Biochemist: Which surface does this minibinder cover on its target, an Lrp/AsnC family transcriptional regulator?

The target sequence is: MDEIDSKILQMLEQDSRTSFREMSRALNLSEAGIRKRVIALQNNKVIKKFTIEIDPSKIGINSMSLVGLDVEPQKLLGAVQILCNFPEVKSLSTSAGDHMIMMEIWTKDGRELTKFISDKIGSLEGVKRICPAIILETFKG

The 88-residue starting binder is: HRRSRFSGGSEAEQVRERREILRKGLVLMRALLVSARQGNAEERRLGLRIGRRHFNTHFPRPDPRFRRLRRQFQRIIRQLRRLVRASQ

Structural biologist: It covers a helical patch made of the target's P73, Q74, L76, L77 and Q81, and reaches A96 in a nearby loop. The binder's first helix makes most of the contact, while its second meets L77 and Q81. Every structure and outcome we discuss is computed, and none is measured.

Biochemist: Binder L46, in the second helix, rests against target L77. Does L46->Y bring stronger predicted binding than the starting design has?

Structural biologist: No, predicted binding weakens. The mutant cannot be placed reliably on the target, perhaps because the ring fits poorly where leucine sat. The starting design remains the parent, meaning the best design so far, on which each mutant is built.

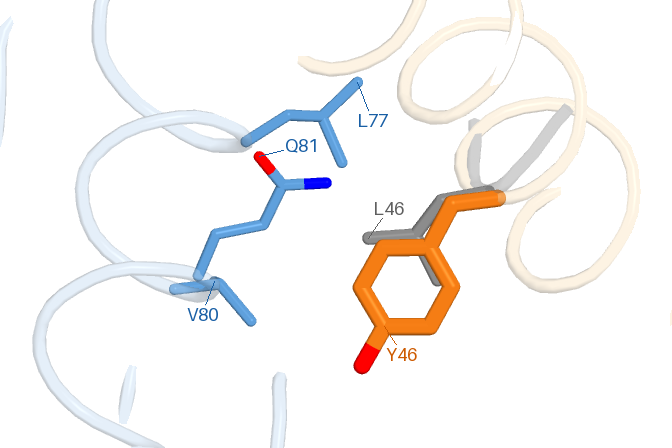
L46->Y beside target L77, V80 and Q81, with the old side chain gray, the new one orange and target residues blue. Throughout, dashed lines are the polar contacts of just the one model drawn; a bond that most other predictions lack is treated as absent in the text.

Biochemist: Nearby, binder E43 lies against target L77 and Q81. Would E43->Q be expected to bind more weakly or more strongly?

Structural biologist: More strongly, most likely. Q43 keeps those contacts and adds a hydrogen bond to Q81. An amide can donate as well as accept hydrogen bonds, which may suit that partner better than a carboxylate does. This becomes the parent.

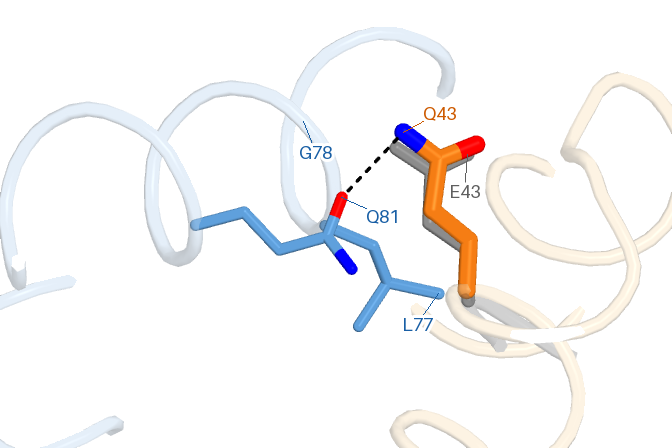
E43->Q with target L77, G78 and Q81.

Biochemist: Binder L46 now touches target Q81 as well as L77. What would you anticipate from L46->F?

Structural biologist: A large decline in predicted binding, with no dependable bound arrangement. Phenylalanine lacks tyrosine's hydroxyl, so I suspect the bulky, flat ring they share is the difficulty.

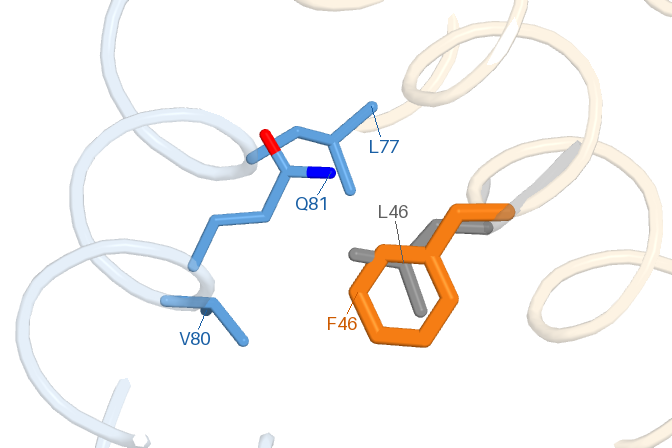
L46->F with target L77, V80 and Q81.

Biochemist: In the first helix, binder S35 nestles against target Q74 and L77 and hydrogen-bonds to their backbone. Does S35->Y strengthen modelled binding?

Structural biologist: No, modelled binding weakens greatly, and the binder's placement becomes uncertain. Serine's short side chain can reach backbone atoms at close quarters, where tyrosine probably has no room.

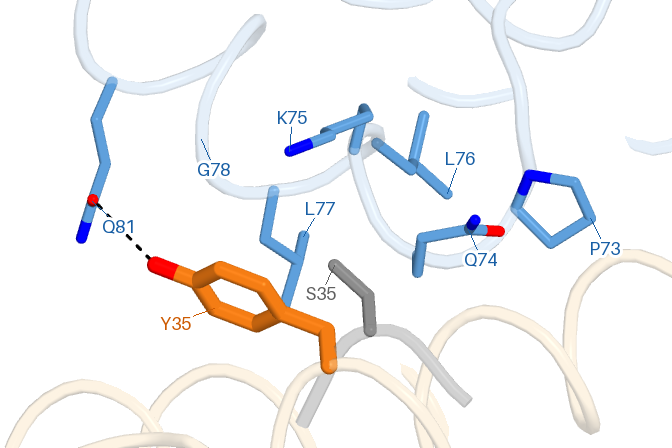
S35->Y beside the target stretch from P73 to G78, and Q81.

Biochemist: Binder R5 sits in a loop, without lasting target contact. Would R5->L be predicted to bind more weakly or more strongly?

Structural biologist: Probably neither; the two are roughly equal. Leucine finds no steady partner either, which may be why losing the charge matters little. The parent keeps R5.

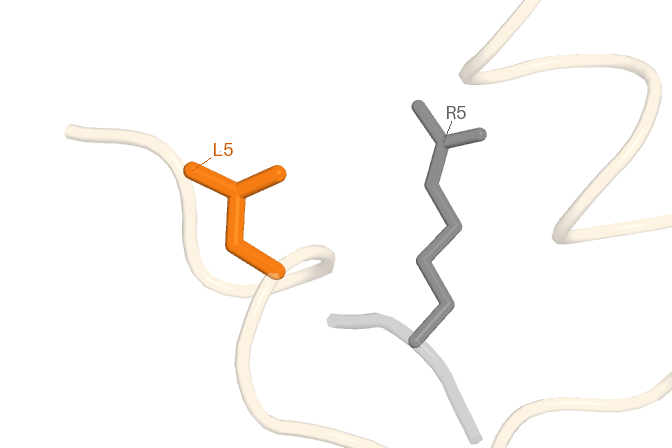
R5->L, with the old binder laid onto the new pose and no target residue near enough to draw.

Biochemist: Back at binder L46, against target L77 and Q81, what would you expect from L46->E?

Structural biologist: A decline in computed binding, and no trustworthy placement. A charge is probably unwelcome beside nonpolar L77. Together with the aromatic mutants, this suggests that both leucine's shape and its hydrophobicity matter.

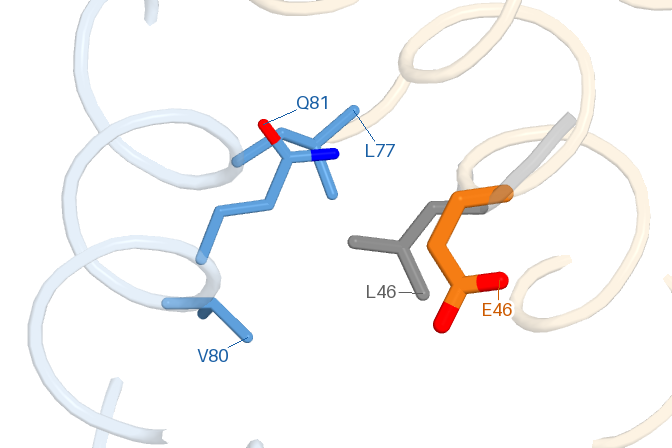
L46->E with target L77, V80 and Q81.

Biochemist: Binder K24, in the first helix, grazes target A96, and E42, in the second, grazes Q81. Does K24->R + E42->S improve predicted binding?

Structural biologist: Yes, stronger binding is predicted, and both changes enter the parent. R24 still only brushes A96, whereas S42 hydrogen-bonds to Q81. That bond is a plausible contributor, but neither change appears alone, so I cannot divide the credit.

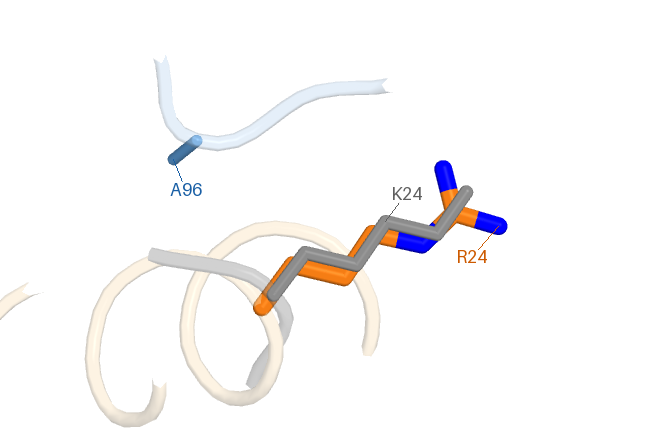
K24->R beside target A96.

Biochemist: Binder H58, further along the second helix, has no persistent target contact. Would H58->L weaken or strengthen modelled binding?

Structural biologist: Strengthen it, most likely, so L58 is carried forward. It makes no steady contact itself, but binder L28 leaves target A96 for T94, S95 and M100. The helices may settle differently, though no direct contact at position 58 explains the gain.

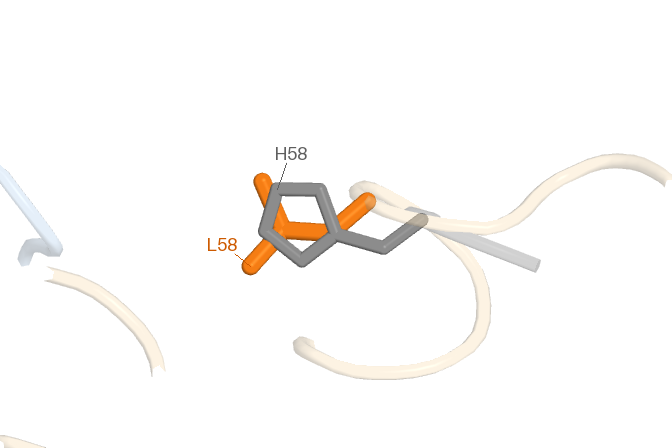
H58->L, with no target residue close enough to be drawn.

Biochemist: Binder I50, in the second helix, leans on T94 in a target strand. What would you anticipate from I50->H?

Structural biologist: A steep decline in predicted binding. H50 scarcely reaches T94, and binder L28 loses target M100. A polar ring seems a poor substitute for an aliphatic side chain here.

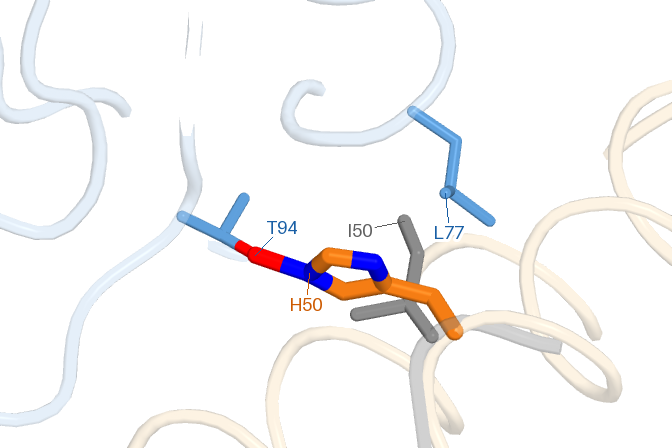
I50->H with target L77 and T94.

Biochemist: Binder Q43 touches target L77 and hydrogen-bonds to Q81. Does Q43->H give stronger computed binding?

Structural biologist: No, computed binding weakens. H43 keeps both interactions and also lies against Q81, but binder I50 loses target T94. The stiffer ring may shift the helix, so the hydrogen bond alone seems insufficient.

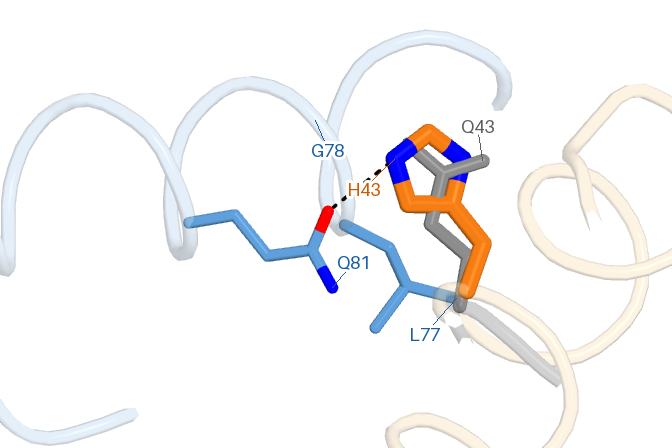
Q43->H with target L77, G78 and Q81.

Biochemist: Binder H54, in the second helix, sits against target T94 and hydrogen-bonds to it. Would H54->N be expected to bind more weakly or more strongly?

Structural biologist: Probably neither; it about matches the parent, which keeps H54. N54 only skims T94, and binder L28 and I50 lose target S95 and T94 respectively, while binder R24 settles onto A96. Either that compensates or the hydrogen bond contributes little.

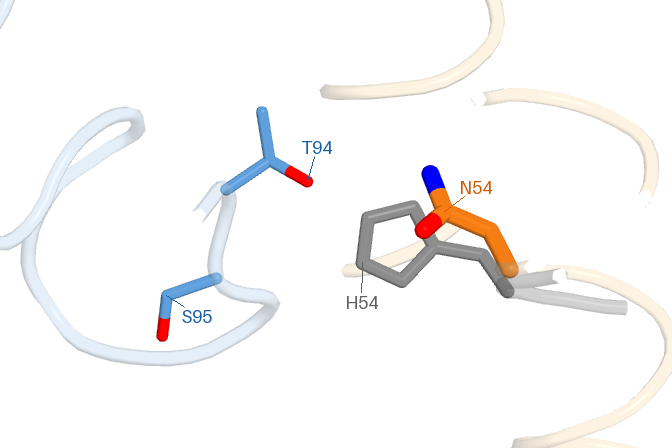
H54->N with target T94 and S95.

Biochemist: And if that same histidine against T94 undergoes H54->R, what would you expect?

Structural biologist: A large decline in modelled binding. R54 has no stable target contact, binder L28 loses S95 and M100, and binder A31 loses P73. Since asparagine is tolerated without the hydrogen bond, arginine's length or charge probably disturbs the wider fit.

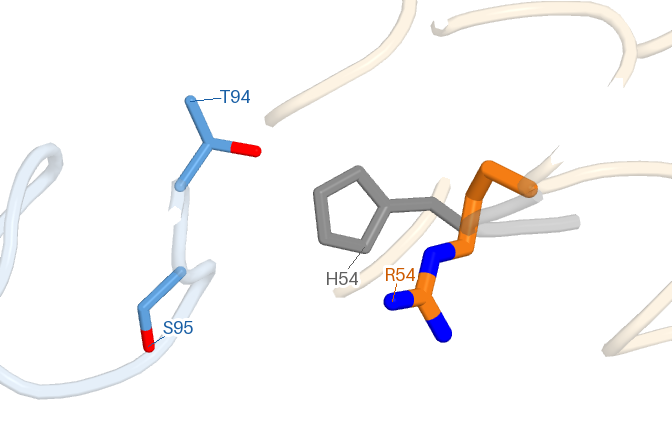
H54->R with target T94 and S95.

Biochemist: Binder L28, in the first helix, contacts target T94, S95 and M100, while L46 contacts L77 and Q81. Does L28->I + L46->Y strengthen predicted binding?

Structural biologist: No, predicted binding weakens. I28 retains only M100, although Y46 keeps leucine's partners. Binder R24 gains target A96 and G97, but S42 loses its bond to Q81, Q43 loses L77, and I50 loses T94. The tyrosine is unfavorable alone in an earlier parent and may contribute here; the effect of I28 is not isolated.

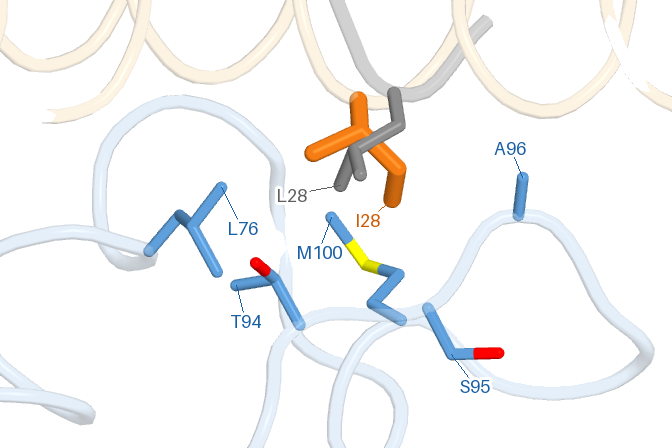
L28->I with target L76, T94, S95, A96 and M100.

Biochemist: Returning to binder I50, against target T94, would I50->M weaken or strengthen computed binding?

Structural biologist: Strengthen it greatly, most likely, and this becomes the parent. M50 lies against target L77 instead. Binder R24 gains A96 and G97, while L28 gives up S95. Methionine is nonpolar, unbranched and flexible, which may let it reach L77 in a way that isoleucine and histidine cannot.

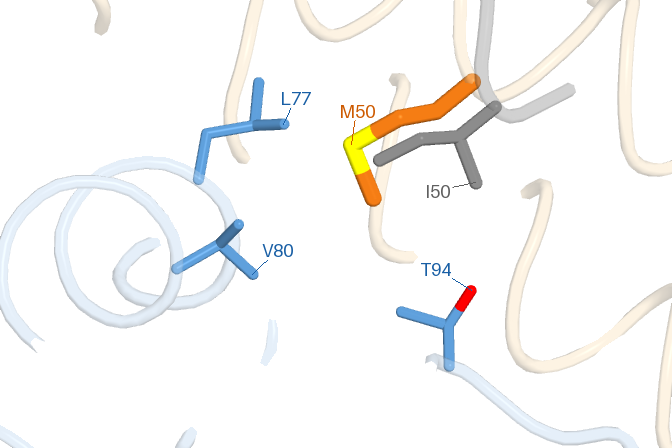
I50->M with target L77, V80 and T94.

Biochemist: Binder H1, in the terminal loop, has no steady target partner, and S42 hydrogen-bonds to target Q81. What would you anticipate from H1->K + S42->Y?

Structural biologist: A sharp decline in predicted binding, with no convincing bound structure. Tyrosine might crowd Q81 where serine fits, but I cannot separate that from the effect of the lysine.

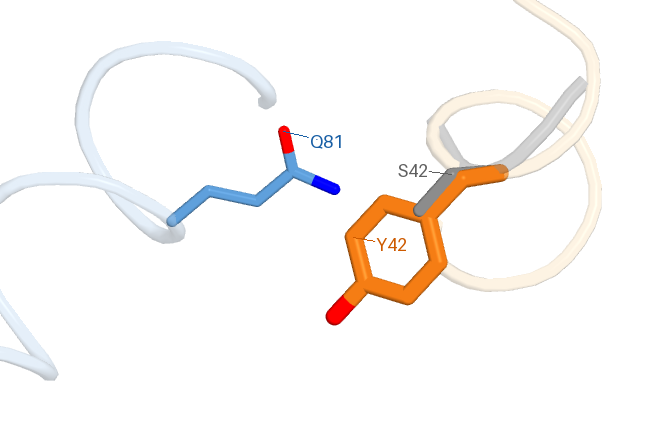
S42->Y beside target Q81, with the mutant laid onto the earlier design's pose.

Biochemist: Binder R24 now lies along target A96 and G97 and forms a salt bridge with D98. L32, also in the binder's first helix, touches target L76. Does R24->S + L32->F improve modelled binding?

Structural biologist: No, modelled binding is far weaker. S24 loses the salt bridge and only brushes the loop. F32 touches L76, L77 and T94, while binder L28 gains S95 and Q43 rests more closely on Q81. Losing the hold on the loop, crowding by the ring, or both may outweigh the added contacts.

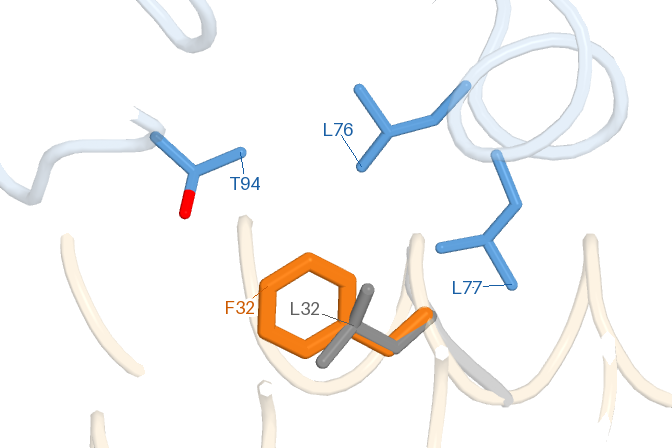
L32->F with target L76, L77 and T94.

Biochemist: In the first helix, binder A31 sits against target P73, and A36 just grazes L77. Would A31->M + A36->V be predicted to bind more weakly or more strongly?

Structural biologist: Much more weakly, most likely. M31 keeps P73 and adds target M100, and V36 still hardly meets L77. Binder S42 loses its bond to Q81, and Q43 loses L77. Extra bulk at either position may displace the second helix.

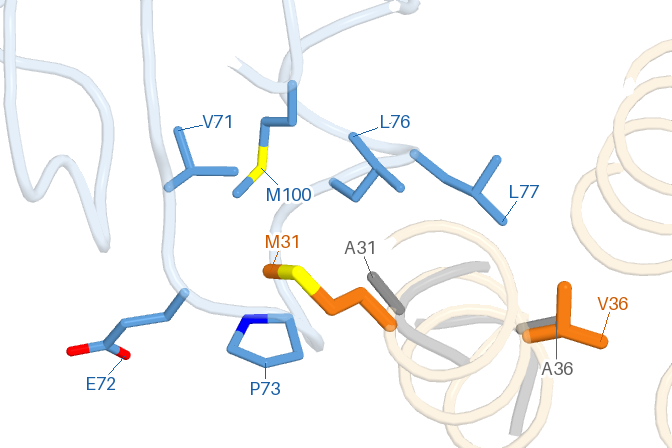
A31->M + A36->V with target residues including P73, L76, L77 and M100.

Biochemist: Binder H1 still lacks a steady contact, while Q43 meets target L77 and hydrogen-bonds to Q81. What would you expect from H1->D + Q43->I?

Structural biologist: A large decline in computed binding. I43 keeps L77, but its side chain cannot hydrogen-bond, and binder S42 loses its bond to Q81 too. Leaving Q81 without these partners is a plausible cause, though an effect of D1 cannot be excluded.

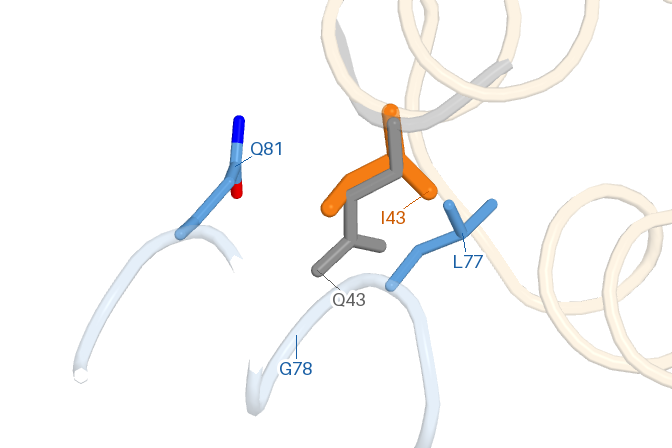
Q43->I with target L77, G78 and Q81.

Biochemist: Which design comes out best overall?

Structural biologist: The one carrying K24->R + E42->S + E43->Q + I50->M + H58->L. It is predicted to bind far better than the starting design, and its interface is modelled with confidence.

Its sequence is: HRRSRFSGGSEAEQVRERREILRRGLVLMRALLVSARQGNASQRRLGLRMGRRHFNTLFPRPDPRFRRLRRQFQRIIRQLRRLVRASQ

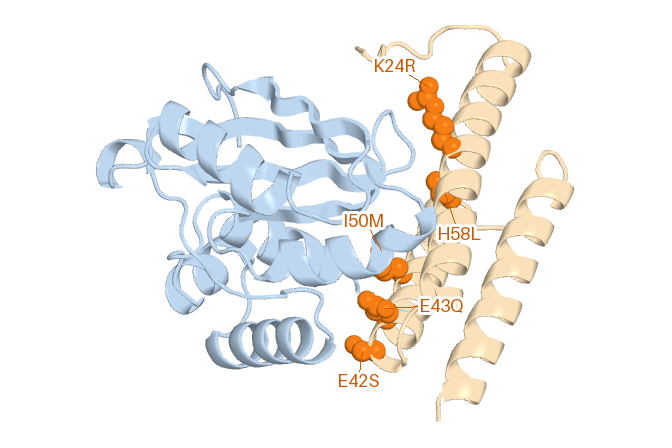
The whole final complex, with the target pale blue, the binder pale orange and side chains that differ from the start as orange spheres.

Biochemist: So what does this target want from a binder?

Structural biologist: The predictions favor nonpolar, nonaromatic side chains around target L77, supplied by binder L46 and M50, and neutral hydrogen-bonding partners for target Q81, supplied by Q43 and S42.

Along the binder's first helix, they favor keeping small residues where the approach is close: S35 at the backbone of target Q74 and L77, and A31 against P73. Binder V34 and Q38 cover the P73 and Q74 end of the patch, though neither is varied. Binder L32 meets target L76, L28 meets T94 and M100, and the long, positive R24 reaches D98. In the second helix, H54 bonds to target T94, with asparagine about as good, and leucine is preferred to histidine at 58 despite making no steady contact.

The predictions disfavor aromatic rings or glutamate at binder position 46, tyrosine at 35, histidine at 43 or 50, and arginine at 54. They also caution against added bulk at 31, 32, 36 or 42, serine at 24, and isoleucine at 28 or 43, although that evidence comes only from paired changes.